User: What surface does this minibinder cover on its target, a lectin from Nectriaceae?

Target: MHASTVFAAAIALAHAAIAAPATTPKEPREIIQTWPEPIEAQTPADGSIQKRFAGGWCGIHVHGHKKTDTSVRSGWIKILDASGYLVFENAEIWQDSGSIIIEAQAGGMPEKMYATIFPSGDPNKGSIAEFRYGEKAWRSGESHSEYLEGDLLICKVGYWNDGPGLVSGYKEIDLDCGFSC

Starting binder: QRRKGKKLSKKERRELREEMNSLYKEYQKYRKLYKEAKNNGTKNPEAEKQMKEIYQEMVKVFDKMQ

Computed backbone of the complex, before any changes:
Amino acid sequence: MHASTVFAAAIALAHAAIAAPATTPKEPREIIQTWPEPIEAQTPADGSIQKRFAGGWCGIHVHGHKKTDTSVRSGWIKILDASGYLVFENAEIWQDSGSIIIEAQAGGMPEKMYATIFPSGDPNKGSIAEFRYGEKAWRSGESHSEYLEGDLLICKVGYWNDGPGLVSGYKEIDLDCGFSC
Amino acid sequence: QRRKGKKLSKKERRELREEMNSLYKEYQKYRKLYKEAKNNGTKNPEAEKQMKEIYQEMVKVFDKMQ
């Protein structure tokens, strides 16, 4: 192992070894019309922390593209707290090779989310996304089968489709996961 | 193919989210009991049963939110 990128890939493999996959995701696109504003971090006046983040059952949505005839792909994520409040969303990231790695910690999230979109580096192979949140790690395309020993995780992976754009040469996909936060 | 969650009202989606969080809190209660038994070298079949049933219900609620 000779590079930080190789160690990141080894971490992704460790994610697969640690976490059982979840089965069904939440549908975050329907929430986009009524998303509340993100809660900004606050400096405690009295030394206490006033958290706006609602812990419990959180959601993450992944949106991805691939451009037919090239290796061009894109992705972005949305993270919702347990109240359905949007705590993180990034701009769509376009690349012509490799996986898309997104690090997210905002809106009072107690842990950092690492989302790797197209972890094999090929949108046509393997899981669409892999995640790490604190000690939890999982892949979007695998069923969660160990609800007794692991953290509870549910994912629903959509299908590649032409989307509303109708521009030839593009496909898009959506997936949702629920996870403990 | 696009997700089919467009039929849910904002109120319905909020209610499903609240149900999911309630189920998750109940799951955590039984998970704590399960882990306590495991740490003591015993089994708790009732906690295991409840965790399974709650998980199955959470999957059903998650599917409705699609």

Expert: Its two helices lie across target strands bearing W57, I154, K156, D176 and S180. Beside these are the target loop from L148 to L152, with acidic E149 and D151, and another from A82 to G84. All structures and outcomes here are computed predictions, and real binding may differ.

User: The first variant is R2Q. Binder R2, near the N-terminus, forms a salt bridge with target E172. What happens?

Expert: Predicted binding is essentially unchanged, so the starting design remains the parent sequence. The binder shifts, and Q2 rests against target Y159 and hydrogen bonds to it. These contacts may compensate for the salt bridge.

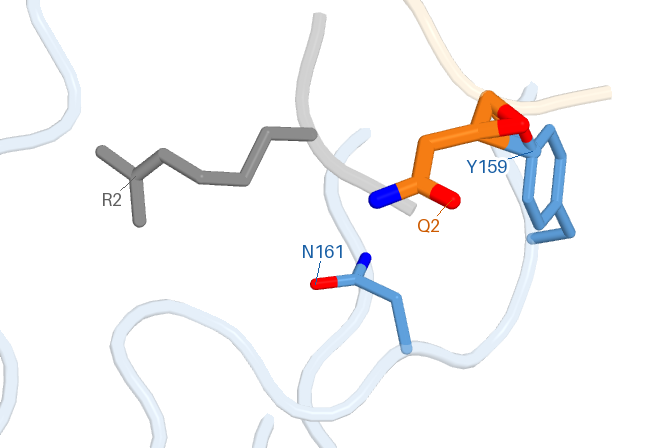
R2Q near target Y159 and N161, with the old binder laid onto the new pose; close-ups show the old side chain in gray, the new in orange and target residues in blue. Only one of the repeated predictions is pictured each time, with dashes for its possible hydrogen bonds; the text follows the consensus of the predictions, so the two can differ.

User: What about R3K? Binder R3, in the same loop, has no consistent partner.

Expert: This leaves predicted binding about the same, and R3 stays. The pose moves, but K3 finds no lasting contact either, as might be expected when one flexible, positive side chain replaces another.

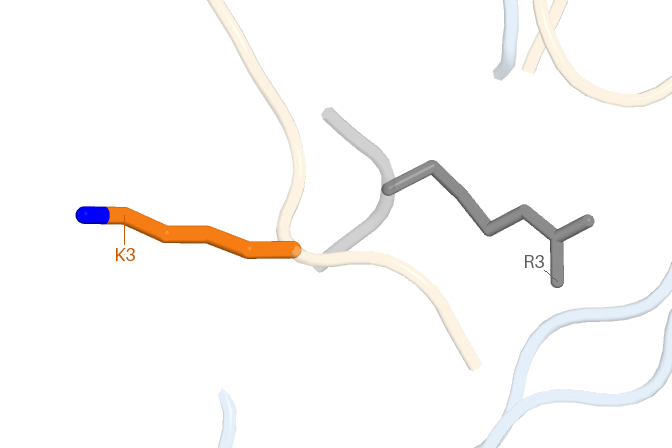
R3K, with the old binder laid onto the new pose and no target residue near enough to draw.

User: And M65F? Binder M65, at the end of helix 2, also lacks a regular contact.

Expert: Predicted binding is greatly reduced, and the mutation is dropped. The binder can no longer be placed with confidence, so the contacts offer no explanation.

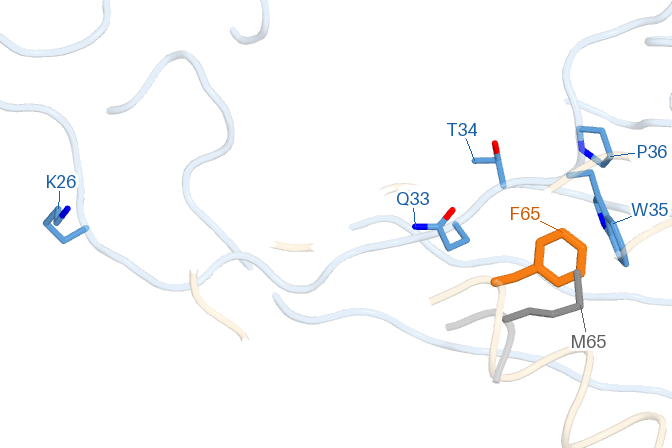
M65F with target K26, Q33, T34, W35 and P36.

User: Binder E48, in helix 2, lies against target L148. How does E48F fare?

Expert: There is no real change in predicted binding, and the parent sequence stands. F48 also touches L148, while the pose shifts and binder Y34 loses its hydrogen bond to target E149. A more hydrophobic partner for this leucine apparently brings no net gain.

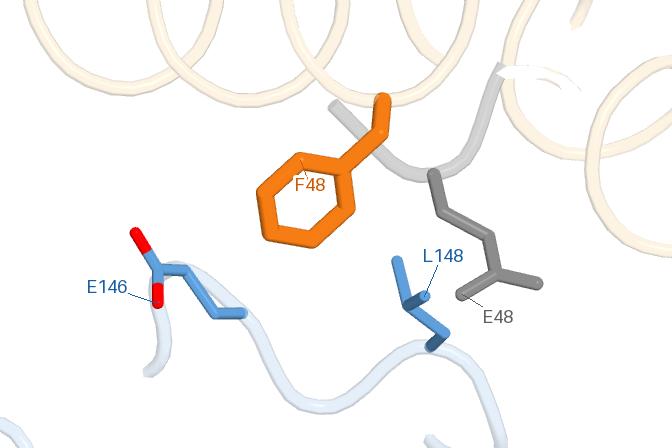
E48F with target E146 and L148.

User: Next is R3I/K6R/Y55D. Binder R3 and K6 have no stable partners. Y55, in helix 2, contacts target Y147 and L152 and hydrogen bonds to the H144 backbone.

Expert: Predicted binding is reduced, so none is kept. I3 and R6 remain unengaged, and D55 retains only L152. In the shifted pose, binder R31 loses its salt bridge to target D151. Replacing an aromatic ring with a short acid near an acidic loop is a plausible cause, though the variant doesn't isolate it.

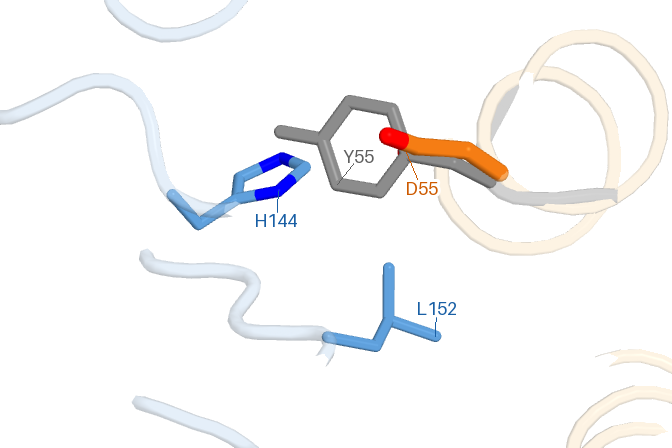
Y55D with target H144 and L152, the old binder laid onto the new pose.

User: What does E48R do to the binder glutamate beside target L148?

Expert: It improves predicted binding and becomes the parent sequence. R48 lies against target Y147, and the binder shifts so that its Y55 hydrogen bonds to the target's L153 backbone. Some polar links disappear, including binder R31's salt bridge. Since phenylalanine made no difference, the benefit may come from adding positive charge near the acidic loop, although R48 forms no salt bridge itself.

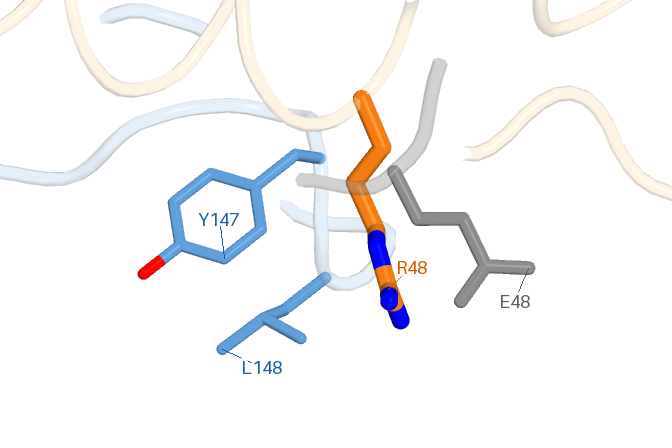
E48R with target Y147 and L148.

User: Then R2E/Y24I/Q66H. Binder R2 now hydrogen bonds to the target's E30 backbone. Y24, in helix 1, covers target G56, W57, L152 and S180, hydrogen bonding to the last. The terminal Q66 touches target K156.

Expert: Predicted binding stays about level, and these are not carried forward. The pose shifts, with E2's backbone bonding to target Y159. I24 keeps the tyrosine's neighbours without its hydrogen bond, while H66 touches target D176 and bonds to K156 through its backbone. Gains and losses could be cancelling.

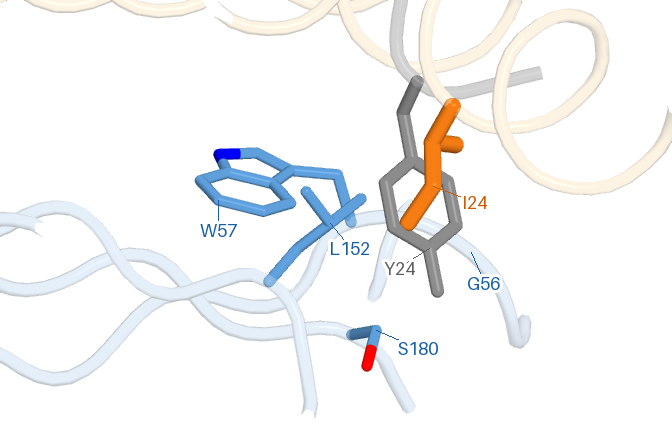
Y24I with target G56, W57, L152 and S180.

User: And Y24N alone, replacing that same ring over target W57 and S180?

Expert: Predicted binding is improved, making this the parent sequence. N24 still touches W57 and hydrogen bonds to the target's G56 backbone. As the pose adjusts, binder Q28 bonds to target S180, and binder N21 and R31 bond to the target backbone at W57 and G150. A small amide may let helix 1 settle where its polar groups find partners.

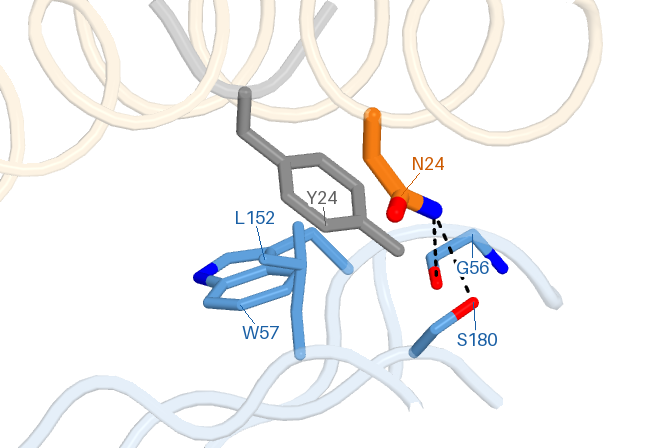
Y24N with target G56, W57, L152 and S180.

User: Binder R17, in helix 1, runs along target A82, S83 and G84 and hydrogen bonds to the S83 backbone. What follows from R17A?

Expert: A large reduction in predicted binding, so R17 stays. A17 only grazes A82. A methyl group is probably too short to cover this loop, and it cannot form the hydrogen bond.

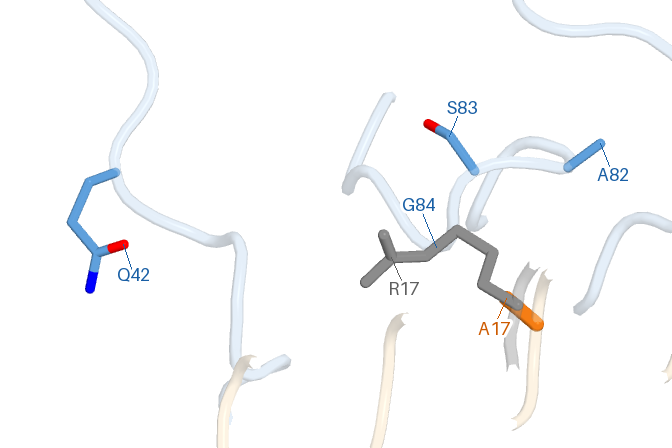
R17A with target Q42, A82, S83 and G84.

User: What of R17L/Y34F/Q66H? Binder R17 lies along that loop, Y34 in helix 1 touches target L148, and Q66 contacts target K156 and hydrogen bonds to D176.

Expert: Together they improve predicted binding, and all enter the parent sequence. L17 rests on target S83, F34 skims E149, and H66 sits against D176. The binder's N-terminal loop also gains contacts, R2 with target N161 and R3 with K156, despite the latter pair's like charges. Leucine may supply bulk that alanine lacked, but this variant cannot apportion the credit.

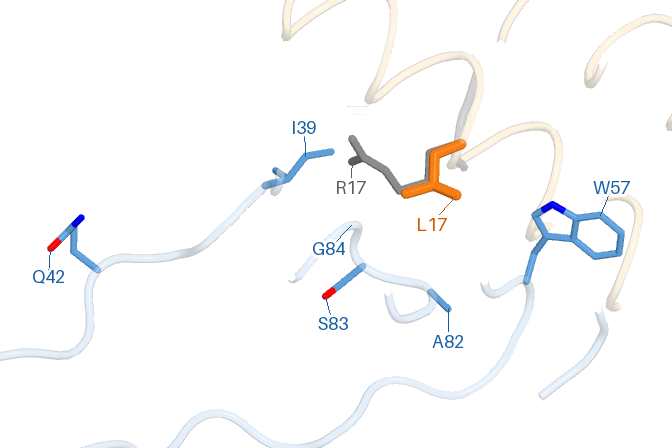
R17L with target I39, Q42, W57, A82, S83 and G84.

User: H66Q restores the original residue where binder H66 meets target D176. What is the result?

Expert: Predicted binding is sharply reduced, and histidine is retained. Q66 turns to target K156, and binder R2 and R3 lose their contacts with target N161 and K156. This isolates H66 as important in this parent sequence, perhaps because its ring beside D176 helps the N-terminal loop dock nearby.

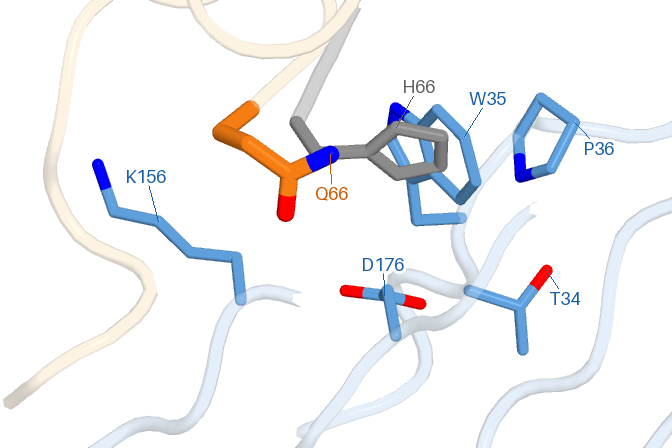
H66Q with target T34, W35, P36, K156 and D176.

User: Now N24Y/R31K/F34Y, all in helix 1. Binder N24 meets target G56 and W57, and F34 just reaches E149. Binder R31 bonds to the target backbone at E149 and G150 and has a salt bridge to D151.

Expert: Predicted binding is effectively unchanged, so the parent sequence holds. Y24 recovers its broad contact and its bond to target S180, Y34 bonds to E149, and K31 keeps only the G150 bond. Asparagine's earlier advantage may depend on context, or be offset by the other mutations.

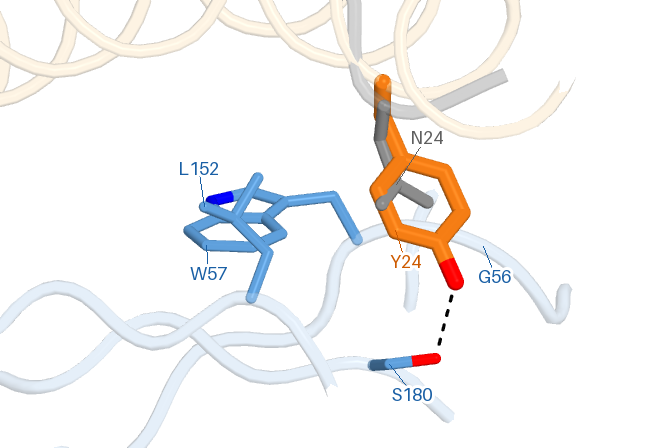
N24Y with target G56, W57, L152 and S180.

User: How about H66S, again at the histidine against target D176?

Expert: This reduces predicted binding and is set aside. S66 only brushes target Q33, W35, K156 and D176. Binder D63 gains a salt bridge to target K156, but binder R2 and R3 again lose contacts. Glutamine and serine are both polar, so histidine's ring may be what counts.

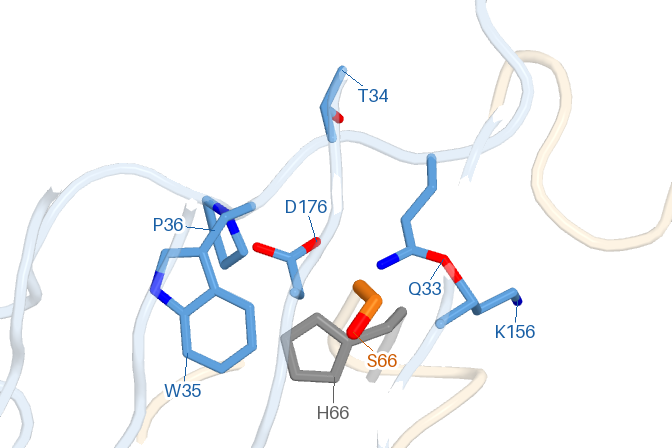
H66S with target Q33, T34, W35, P36, K156 and D176.

User: And M65F in this parent sequence, where binder M65 lightly touches target P36?

Expert: Predicted binding is reduced here too, and methionine stays. F65 gets no better hold on P36, while binder R2 loses target N161 and R3 loses K156 and G158. The rigid ring may disturb how the binder's ends sit, though its own contacts don't show how.

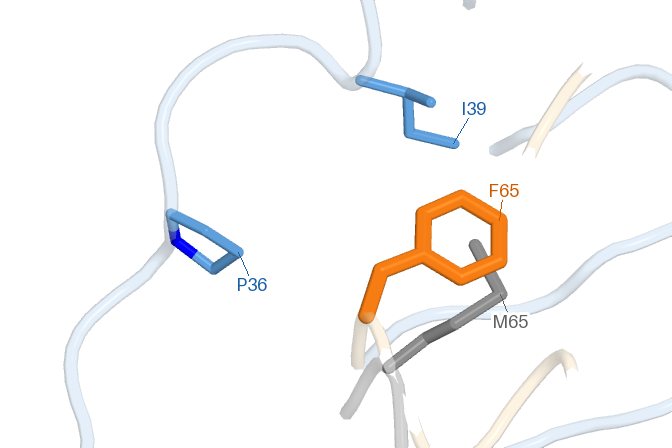
M65F with target P36 and I39.

User: What does R31H do? Binder R31 holds the target's E149 and G150 backbone and pairs with D151.

Expert: Predicted binding hardly moves, and R31 remains. H31 simply lies against G150, suggesting that the arginine's polar links add little overall.

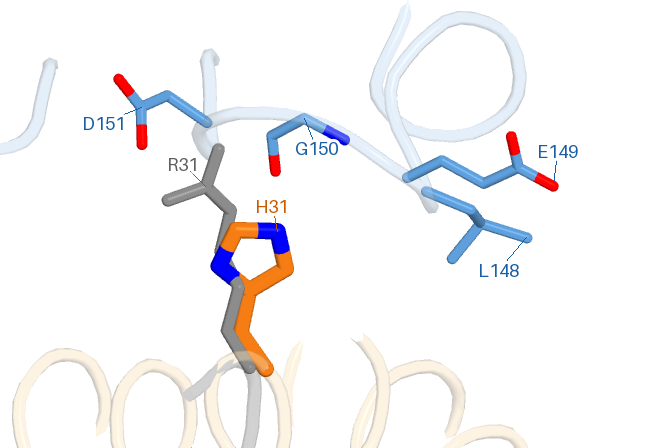
R31H with target L148, E149, G150 and D151.

User: And R31L, in place of the same arginine and its links to that loop?

Expert: Again predicted binding is about unchanged, and the parent sequence is kept. L31 also rests on target G150. Exposed polar contacts compete with water, which could explain why even a nonpolar side chain serves.

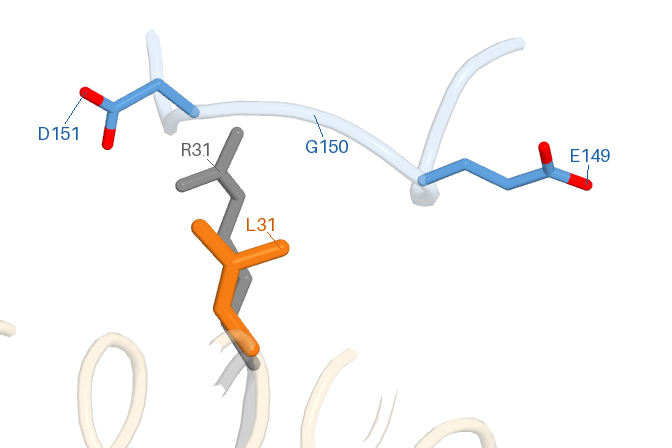
R31L with target E149, G150 and D151.

User: Which design comes out best overall?

Expert: The one carrying R17L/Y24N/Y34F/E48R/Q66H. Its predicted binding is greatly improved over the start, and its interface is modelled with confidence.

Final binder: QRRKGKKLSKKERRELLEEMNSLNKEYQKYRKLFKEAKNNGTKNPEARKQMKEIYQEMVKVFDKMH

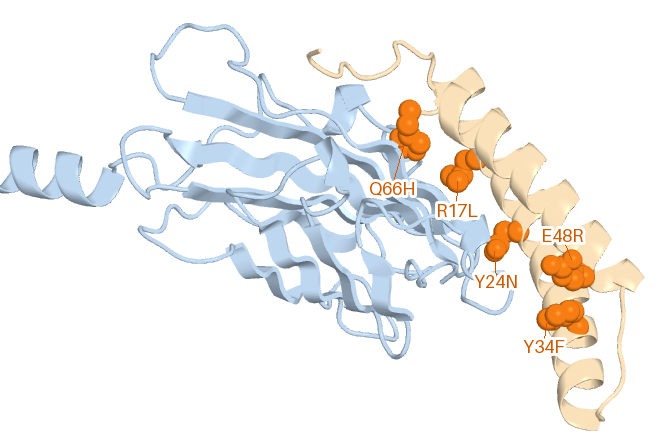
The whole final complex, with the target pale blue, the binder pale orange and side chains that differ from the start as orange spheres.

User: So what does this target want from a binder?

Expert: The predictions favor hydrophobic cover for target W57, L152 and I154, supplied by binder M20, Y27, Y55, M58, V59 and F62, although none was mutated alone. Beside that core, binder N21, N24 and Q28 offer amides to the target backbone and S180. Asparagine is favored at binder position 24, though tyrosine and isoleucine are tolerated in combinations.

At the edges, the predictions favor histidine at binder position 66 against target D176, and a substantial side chain, leucine or arginine, at 17 over target S83. Arginine is favored at 48, although it has no persistent contact in the final model. Position 31 accepts arginine, histidine or leucine.

They disfavor alanine at 17, phenylalanine at 65, and glutamine or serine in place of H66. Aspartate at 55 is also suspect, though it appears only alongside other mutations.